Biochemist: What is the target, and where does the binder sit on it?

Structural biologist: It is a MerR family DNA-binding transcriptional regulator from Ideonella. The site spans helices and adjoining loops, mixing hydrophobic side chains with charged, mostly basic ones. All structures and binding effects here are computed, not measured.

Biochemist: The target sequence is: MIHPDSAQLATETPAEGVAAREPADPLFGITELCREFGITLRAIRFYEDKGLLQPRRINGSRVYSQRDRARLMLILRSKSLGASLAQIRHYLDLYDAPELNEVSSLRAAEDELQQTLTDLERQQADIGATLAELRHIQQQVQQRLGAST

The starting design, an 83-residue minibinder, is: GVEDAIEDFYFFADRFEAGGDDEANATLDFMIDEDDDLEVLIAFRDAFYEAIKNADGVSPRLLRLYRKGFFLLNEAIRKKLNQ

In silico complex, binder last:
């Protein structure tokens, strides 16, 4: 028994009969995702506990799809911007919106997307204005430092 | 491990300010696992103590959360030492 640590994070194969051949979607293990995103096992388990990640279980091991990886990326980006868990859950619901089956649900999701985009675009503009102001101040400080020599 | 505890402290600490009290307390309850090794519990407790020590300019609400984490971890450590 030489390599028990070759536990399989099996790459899912497209179902037989798929007309166009595409690369198999990758599957990820929990340790691989932790390494990629620079987070601990406890951190990723936190989001599973909160229902924000729902990986499949294969032989007792968590298996993350490409979509699960994309959800984790969205979670961590939103976290770095100061989002609460409620805000992160909201963004993940919008990320899932194209999978809704009812026209009324799609219309409601489109309205929420428009509101969210408007809010984020306003935040982006505010950051841009602040950066421009700080760059101007930096120039003034640099001129003062140059005049002092 | 001990390095993971320090990394976890900084990862979770921003949740104390990003949401309301319910999110902050749920985060704190998740962070503290009485079944962790003694070294891990001590590392967590020491991280909370450093946060309390460096609390200049920290809101009273955030300071209360840090003190809660410190006291809960001291209790978990005490229980582990009595095993």
């Amino acid at each position: 028994m030489i390599h028990p640590d070759s536990a399989q994070l099996a790459t899912e194969t497209p179902a037989e009969g798929v007309a166009a051949r595409e690369p198999a979607d990758p599957l990820f293990g929990i340790t691989e995702l932790c390494r990629e995103f620079g987070i601990t096992l406890r951190a990723i388990r936190f989001y599973e506990d909160k229902g924000l990640l729902q990986p499949r279980r294969i032989n007792g091991s968590r298996v993350y799809s490409q979509r699960d990886r994309a959800r984790l990326m969205l979670i961590l980006r939103s976290k770095s911007l100061g989002a609460s868990l409620a805000q992160i859950r909201h963004y993940l619901d919008l990320y899932d919106a194209p999978e809704l089956n009812e026209v009324s649900s799609l219309r409601a999701a489109e309205d929420e997307l428009q509101q969210t985009l408007t809010d984020l675009e306003r935040q982006q503009a505010d950051i841009g204005a602040t950066l421009a102001e700080l760059r101007h101040i930096q120039q003034q400080v640099q001129q003062r430092l140059g005049a002092s020599t | 491990g001990v390095e993971d505890a320090i990394e976890d402290f900084y990862f979770f600490a921003d949740r104390f300010e990003a949401g309301g009290d319910d999110e902050a307390n749920a985060t704190l309850d998740f962070m503290i696992d009485e079944d962790d090794d003694l070294e891990v519990l001590i590392a967590f407790r020491d991280a909370f103590y450093e946060a309390i020590k460096n609390a200049d300019g920290v809101s009273p609400r955030l300071l209360r959360l840090y003190r809660k984490g410190f006291f809960l971890l001291n209790e978990a450590i005490r229980k582990k030492l009595n095993q």

How do they meet?

Structural biologist: Mainly through the binder's first two helices. Helix 1 lies against the target's Thr40, Arg42, Phe46, Tyr47 and Lys79, while helix 2 reaches the surface around Phe46 as well as Ser84 and Leu85. Each candidate is compared with the working design, meaning the best so far.

Biochemist: What does R15I do in helix 1?

Structural biologist: Predicted affinity increases greatly. The binder's Arg15 hydrogen-bonds to the backbone of target Ala83, whereas Ile15 nestles against target Phe46, Lys79 and Leu85. Burying a compact hydrophobic group probably outweighs losing that bond and, in this model, the contact between binder Glu23 and target Ser84. R15I joins the working design.

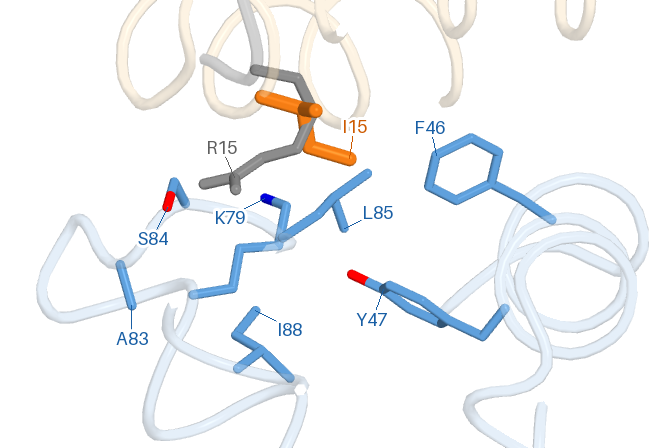
R15I, with the old side chain gray, the new one orange, and target residues including Phe46, Lys79, Ala83 and Leu85 blue. Dashes in these pictures mark polar contacts in a single prediction; the discussion ignores those that don't recur across predictions.

Biochemist: And F16L, next door?

Structural biologist: That candidate is predicted to bind more tightly, so the working design now carries R15I/F16L. Neither Phe16 nor Leu16 keeps a consistent contact with the target, so the interface doesn't explain the gain. Leucine may fit better within the binder's own fold.

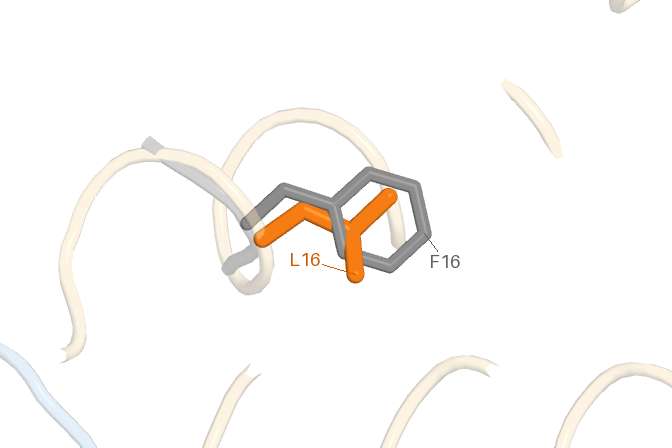
F16L, with no target residue near enough to be drawn.

Biochemist: What happens with F12K, also in helix 1?

Structural biologist: It is predicted to bind far worse. The binder's Phe12 rests against target Arg42 and Phe46, and with lysine the binder can't be placed reliably. The likely cause is losing the ring that covers those side chains, perhaps compounded by a positive charge beside Arg42.

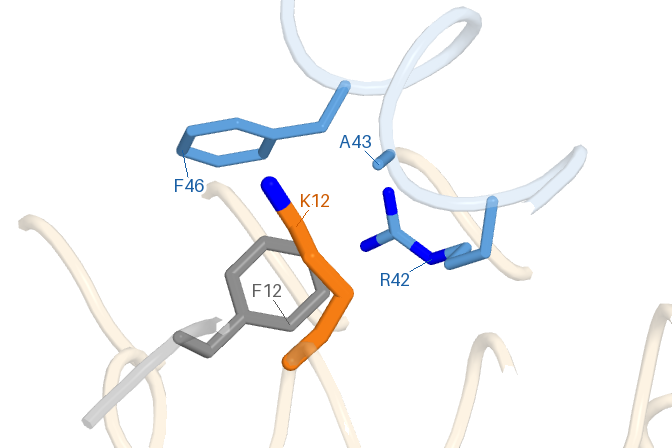
F12K with target Arg42, Ala43 and Phe46.

Biochemist: How about E34D, in a binder loop?

Structural biologist: Predicted affinity is essentially unchanged. The substitution shortens the side chain and keeps its charge, and neither version steadily engages the target. Glu34 stays.

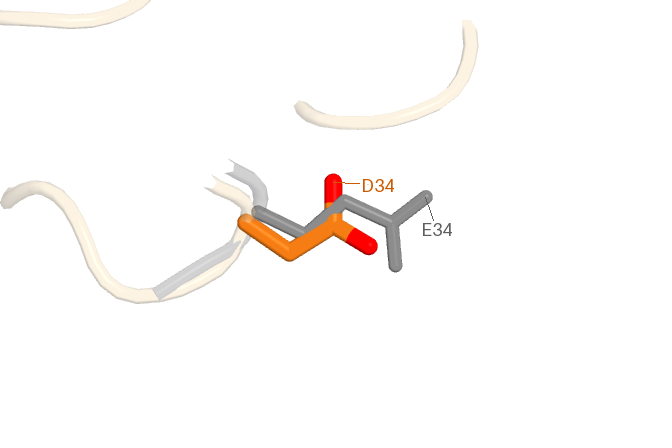
E34D, with no target residue within drawing range.

Biochemist: A26D adds an acid to helix 2. What follows?

Structural biologist: It ranks about level with the working design and isn't kept. The binder's Ala26 only grazes target Lys50, and aspartate does the same. Having an opposite charge nearby doesn't guarantee a salt bridge.

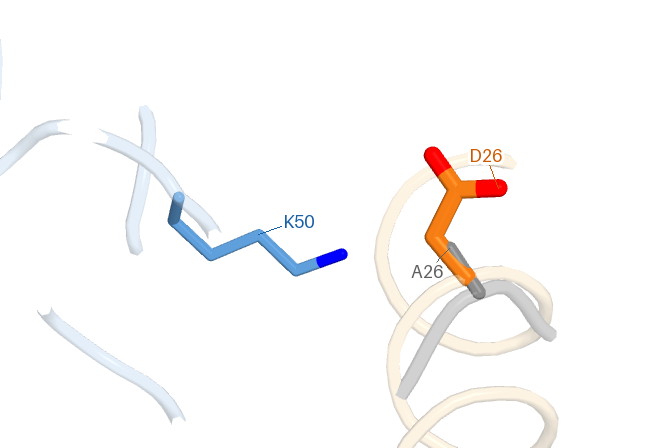
A26D beside target Lys50.

Biochemist: What about A18S, in helix 1?

Structural biologist: Predicted affinity decreases. Both residues touch target Ser84, but with serine, binder Glu23 loses its hydrogen bond to the backbone of target Leu85, and binder Phe11 loses contact with target Ile39 and Leu76. The added hydroxyl may disturb a close fit against the target's loop.

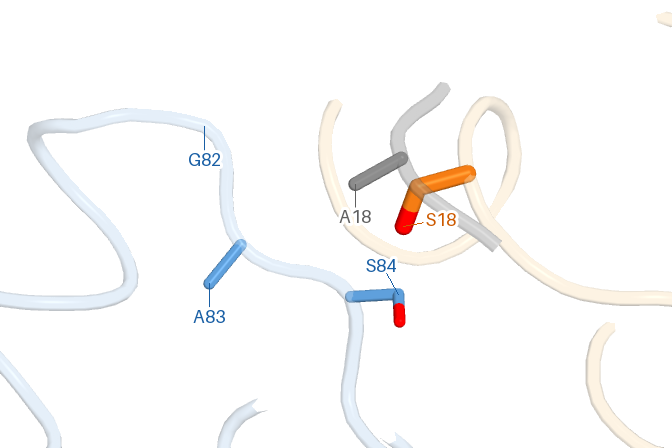
A18S with target Gly82, Ala83 and Ser84.

Biochemist: And F44M, over in helix 3?

Structural biologist: It is predicted to bind about equally well. Either side chain merely brushes target Arg42, which suggests a peripheral position. Binder Phe30 gains a contact with that arginine to no evident benefit, and Phe44 remains.

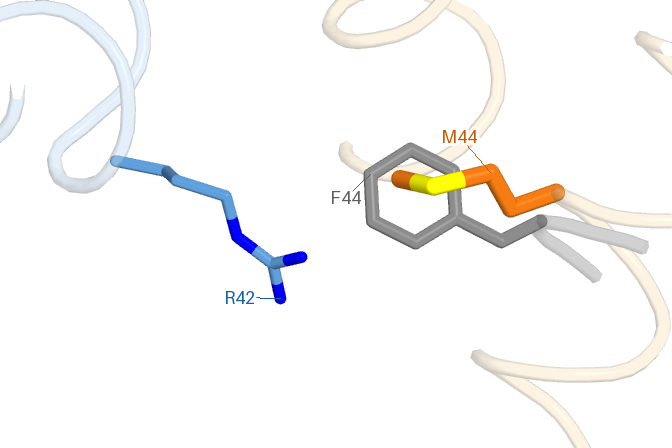
F44M near target Arg42.

Biochemist: How does F30E fare in helix 2?

Structural biologist: Its ranking hardly moves. The binder's Phe30 lies across target Arg45, Phe46 and Asp49; glutamate keeps the Phe46 contact and forms a salt bridge with target Lys50. Meanwhile binder Phe11 gains target Phe46 but loses Ile39, Leu76 and a backbone hydrogen bond with Lys79. Gains and losses may cancel, and the substitution isn't adopted.

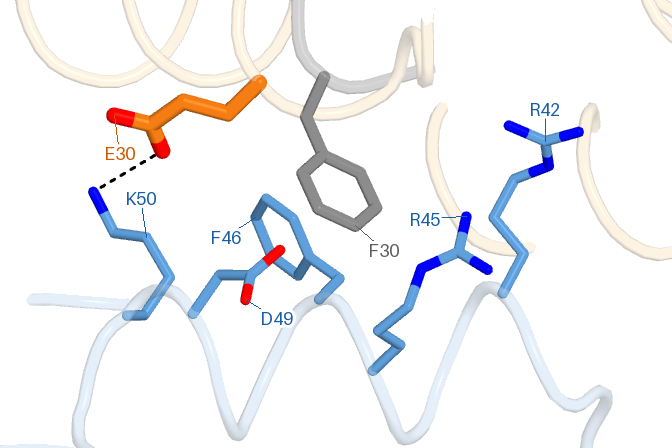
F30E with target Arg45, Phe46, Asp49 and Lys50.

Biochemist: What does D4E do, near the start of helix 1?

Structural biologist: Predicted binding stays much the same. Both acids lean on target Thr40, so the extra methylene finds no new partner. The working design keeps Asp4.

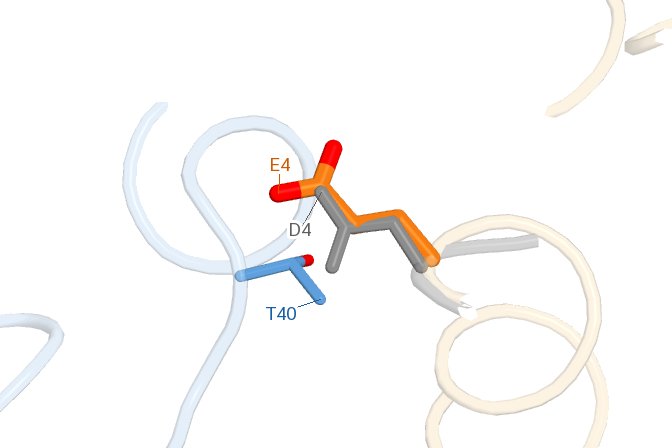
D4E beside target Thr40.

Biochemist: T27F puts a ring on helix 2. What is the result?

Structural biologist: It is predicted to destabilize the complex. Phenylalanine touches target Phe46, as Thr27 does, but the binder shifts. Its Ala18, Asp22 and Glu23 pick up target Ser80, Ser84 and Phe46 respectively, while its Asp4 and Glu7 leave target Thr40 and its Phe11 leaves target Leu76. The ring seems to need more room than the original arrangement offers.

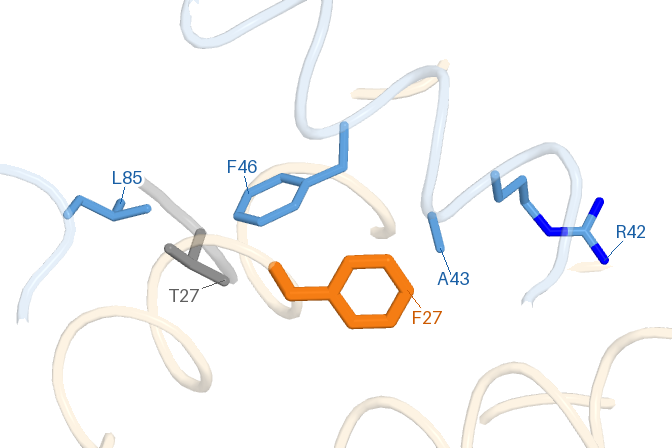
T27F with target Arg42, Ala43, Phe46 and Leu85.

Biochemist: Back in helix 1, what about A18D?

Structural biologist: Predicted affinity decreases sharply. Aspartate still meets target Ser84, and binder Phe11 rearranges as it does with F30E. That rearrangement carries no net penalty there, so it hardly explains this one. Taken with serine, the result suggests that a larger, more polar group suits this spot poorly.

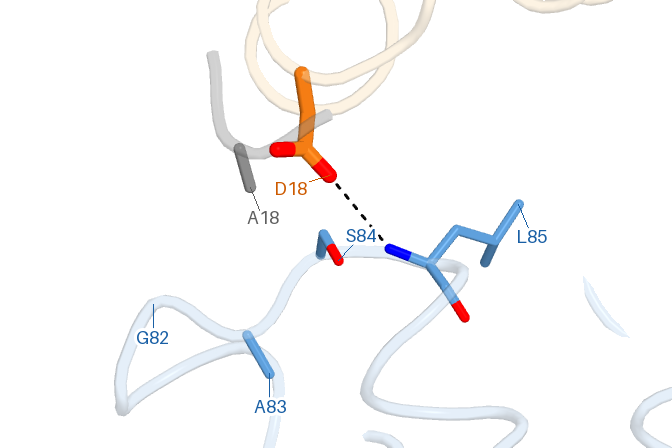
A18D with target Gly82, Ala83, Ser84 and Leu85.

Biochemist: And T27L?

Structural biologist: This candidate is predicted to bind much more weakly. Leucine preserves the contact with target Phe46, but binder Ile15 loses touch with target Leu85. The longer side chain may crowd that neighbouring patch, though the contacts don't fully account for so large a drop.

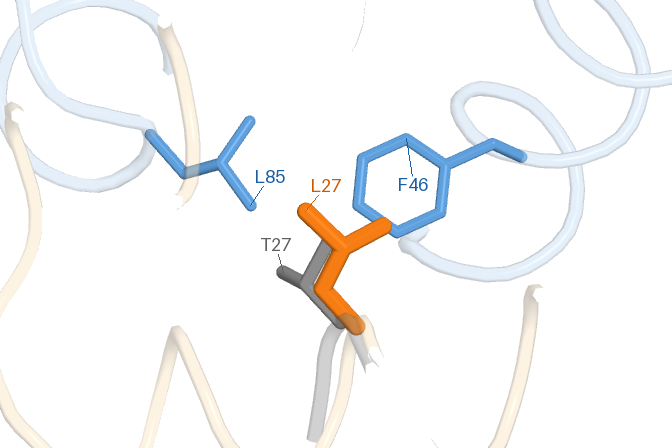
T27L with target Phe46 and Leu85.

Biochemist: What comes of E23A, in helix 2?

Structural biologist: It ranks lower. The binder's Glu23 lies along target Ser84 and Leu85 and hydrogen-bonds to the Leu85 backbone, a natural role for a carboxylate facing an amide NH. Alanine holds none of these contacts, which probably explains the decline.

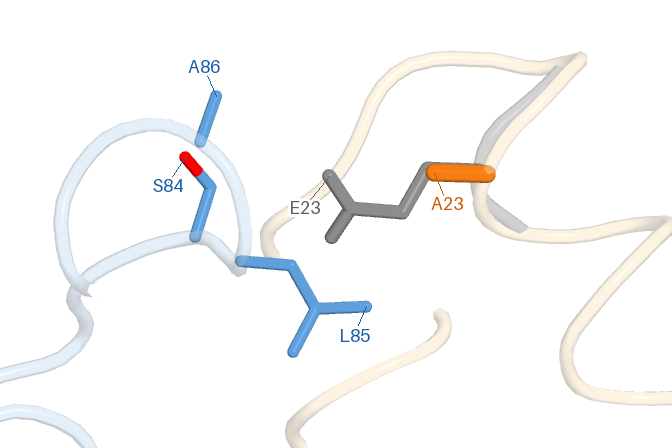
E23A with target Ser84, Leu85 and Ala86.

Biochemist: How does F12D turn out?

Structural biologist: It is predicted to bind far worse. The binder's ring against target Arg42 and Phe46 is gone, and no trustworthy arrangement of the complex emerges. An acid might seem a match for arginine, but both charges fare badly here, pointing to lost aromatic packing as the shared cause.

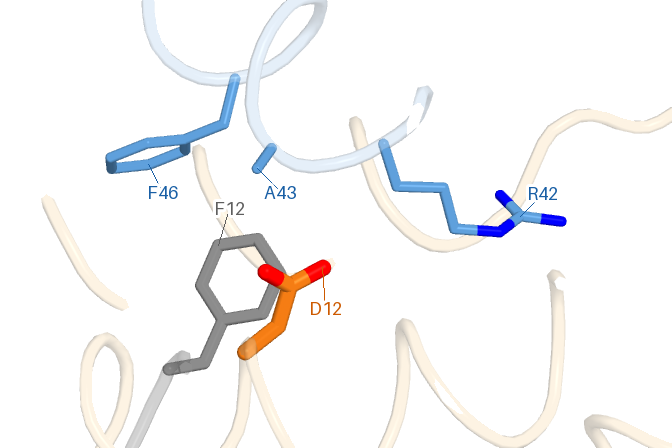
F12D with target Arg42, Ala43 and Phe46.

Biochemist: What about E23V?

Structural biologist: Predicted affinity decreases steeply. Valine only skims target Leu85, giving up glutamate's Ser84 contact and backbone hydrogen bond. Alanine lacks those too, so the larger penalty may reflect valine's branching close to the backbone, which suits helices poorly.

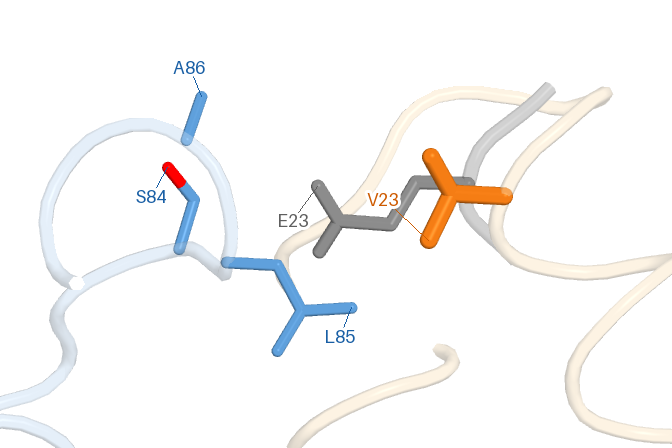
E23V with target Ser84, Leu85 and Ala86.

Biochemist: And T27K?

Structural biologist: It is predicted to destabilize the complex severely. Threonine sits against target Phe46, but with lysine the binder's placement is too uncertain to read contacts from. Aromatic, aliphatic and charged replacements all rank below threonine, so size is a plausible common problem.

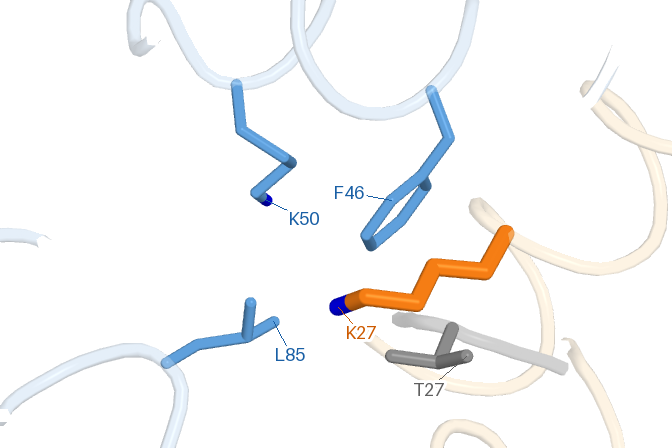
T27K with target Phe46, Lys50 and Leu85.

Biochemist: What does F30N do?

Structural biologist: It makes little difference to predicted affinity, and Phe30 stays. Asparagine retains target Phe46 but lets go of Arg45 and Asp49, while binder Phe11 changes partners as with F30E. Since no salt bridge compensates this time, the ring's broader contacts apparently contribute little.

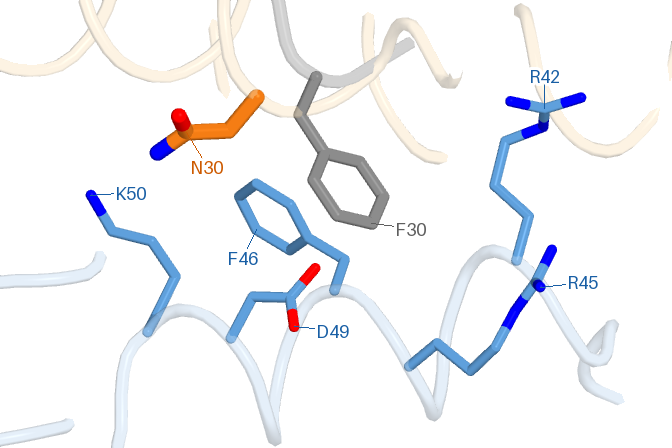
F30N with target Arg45, Phe46, Asp49 and Lys50.

Biochemist: How does I15W fare in helix 1?

Structural biologist: It ranks far lower. Tryptophan keeps isoleucine's partners and adds target Tyr47, Ser84 and Ile88, while binder Phe11 again trades target Ile39, Leu76 and the Lys79 hydrogen bond for Phe46. That trade also occurs in neutral candidates, so strain from the bulky indole may be the real cost. Touching more of the target needn't mean fitting it better.

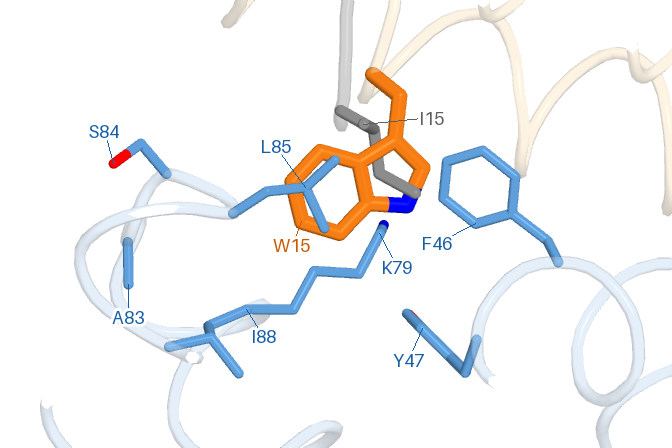
I15W with target Phe46, Tyr47, Lys79, Ser84, Leu85 and Ile88.

Biochemist: And F11W, in the same helix?

Structural biologist: It is predicted to bind more weakly. Like Phe11, tryptophan sits among target Ile39, Ala43, Tyr47, Leu76 and Lys79 and makes the backbone hydrogen bond with Lys79. It even adds a hydrogen bond to Tyr47, so the contacts leave the decline unexplained. Perhaps the pocket accommodates the smaller ring more comfortably.

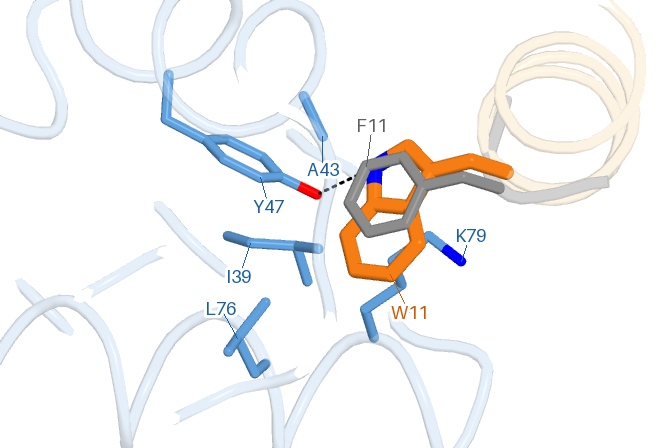
F11W with target Ile39, Ala43, Tyr47, Leu76 and Lys79.

Biochemist: Which design comes out best overall?

Structural biologist: R15I/F16L, which ranks far higher than the start and has a confidently predicted interface. Its sequence is: GVEDAIEDFYFFADILEAGGDDEANATLDFMIDEDDDLEVLIAFRDAFYEAIKNADGVSPRLLRLYRKGFFLLNEAIRKKLNQ

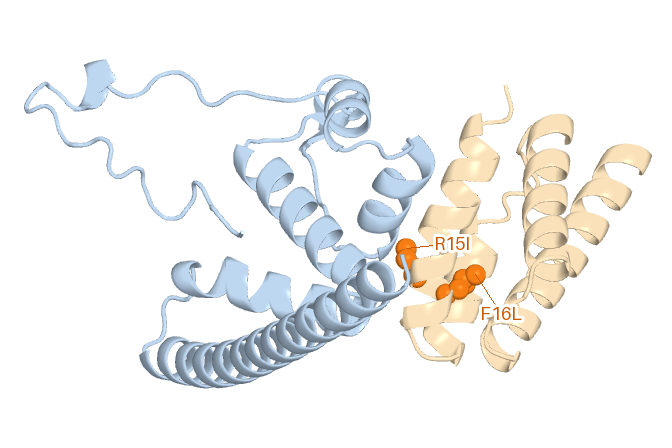
The final complex, with the target pale blue, the binder pale orange and the R15I/F16L side chains as orange spheres.

Biochemist: So what does this target want from a binder?

Structural biologist: The predictions favor a closely fitted hydrophobic face on helix 1: Phe11 in the pocket lined by target Ile39, Tyr47 and Leu76, Phe12 against target Arg42 and Phe46, and a compact Ile15 against target Phe46, Lys79 and Leu85. Around it, they favor a small Ala18, a modest Thr27, and Glu23 reaching the target's Leu85 backbone, with Leu16 helping away from the interface. The models also pair binder Asp8 and Asp36 with target Arg42, and binder Asp14 with target Lys79, though no candidate tests those salt bridges.

Binder positions 4, 26, 30, 34 and 44 tolerate the substitutions tried, without gain. The predictions argue against charge at 12, tryptophan at 11 or 15, a return to arginine at 15, polar groups at 18, short nonpolar side chains at 23, and bulkier ones at 27.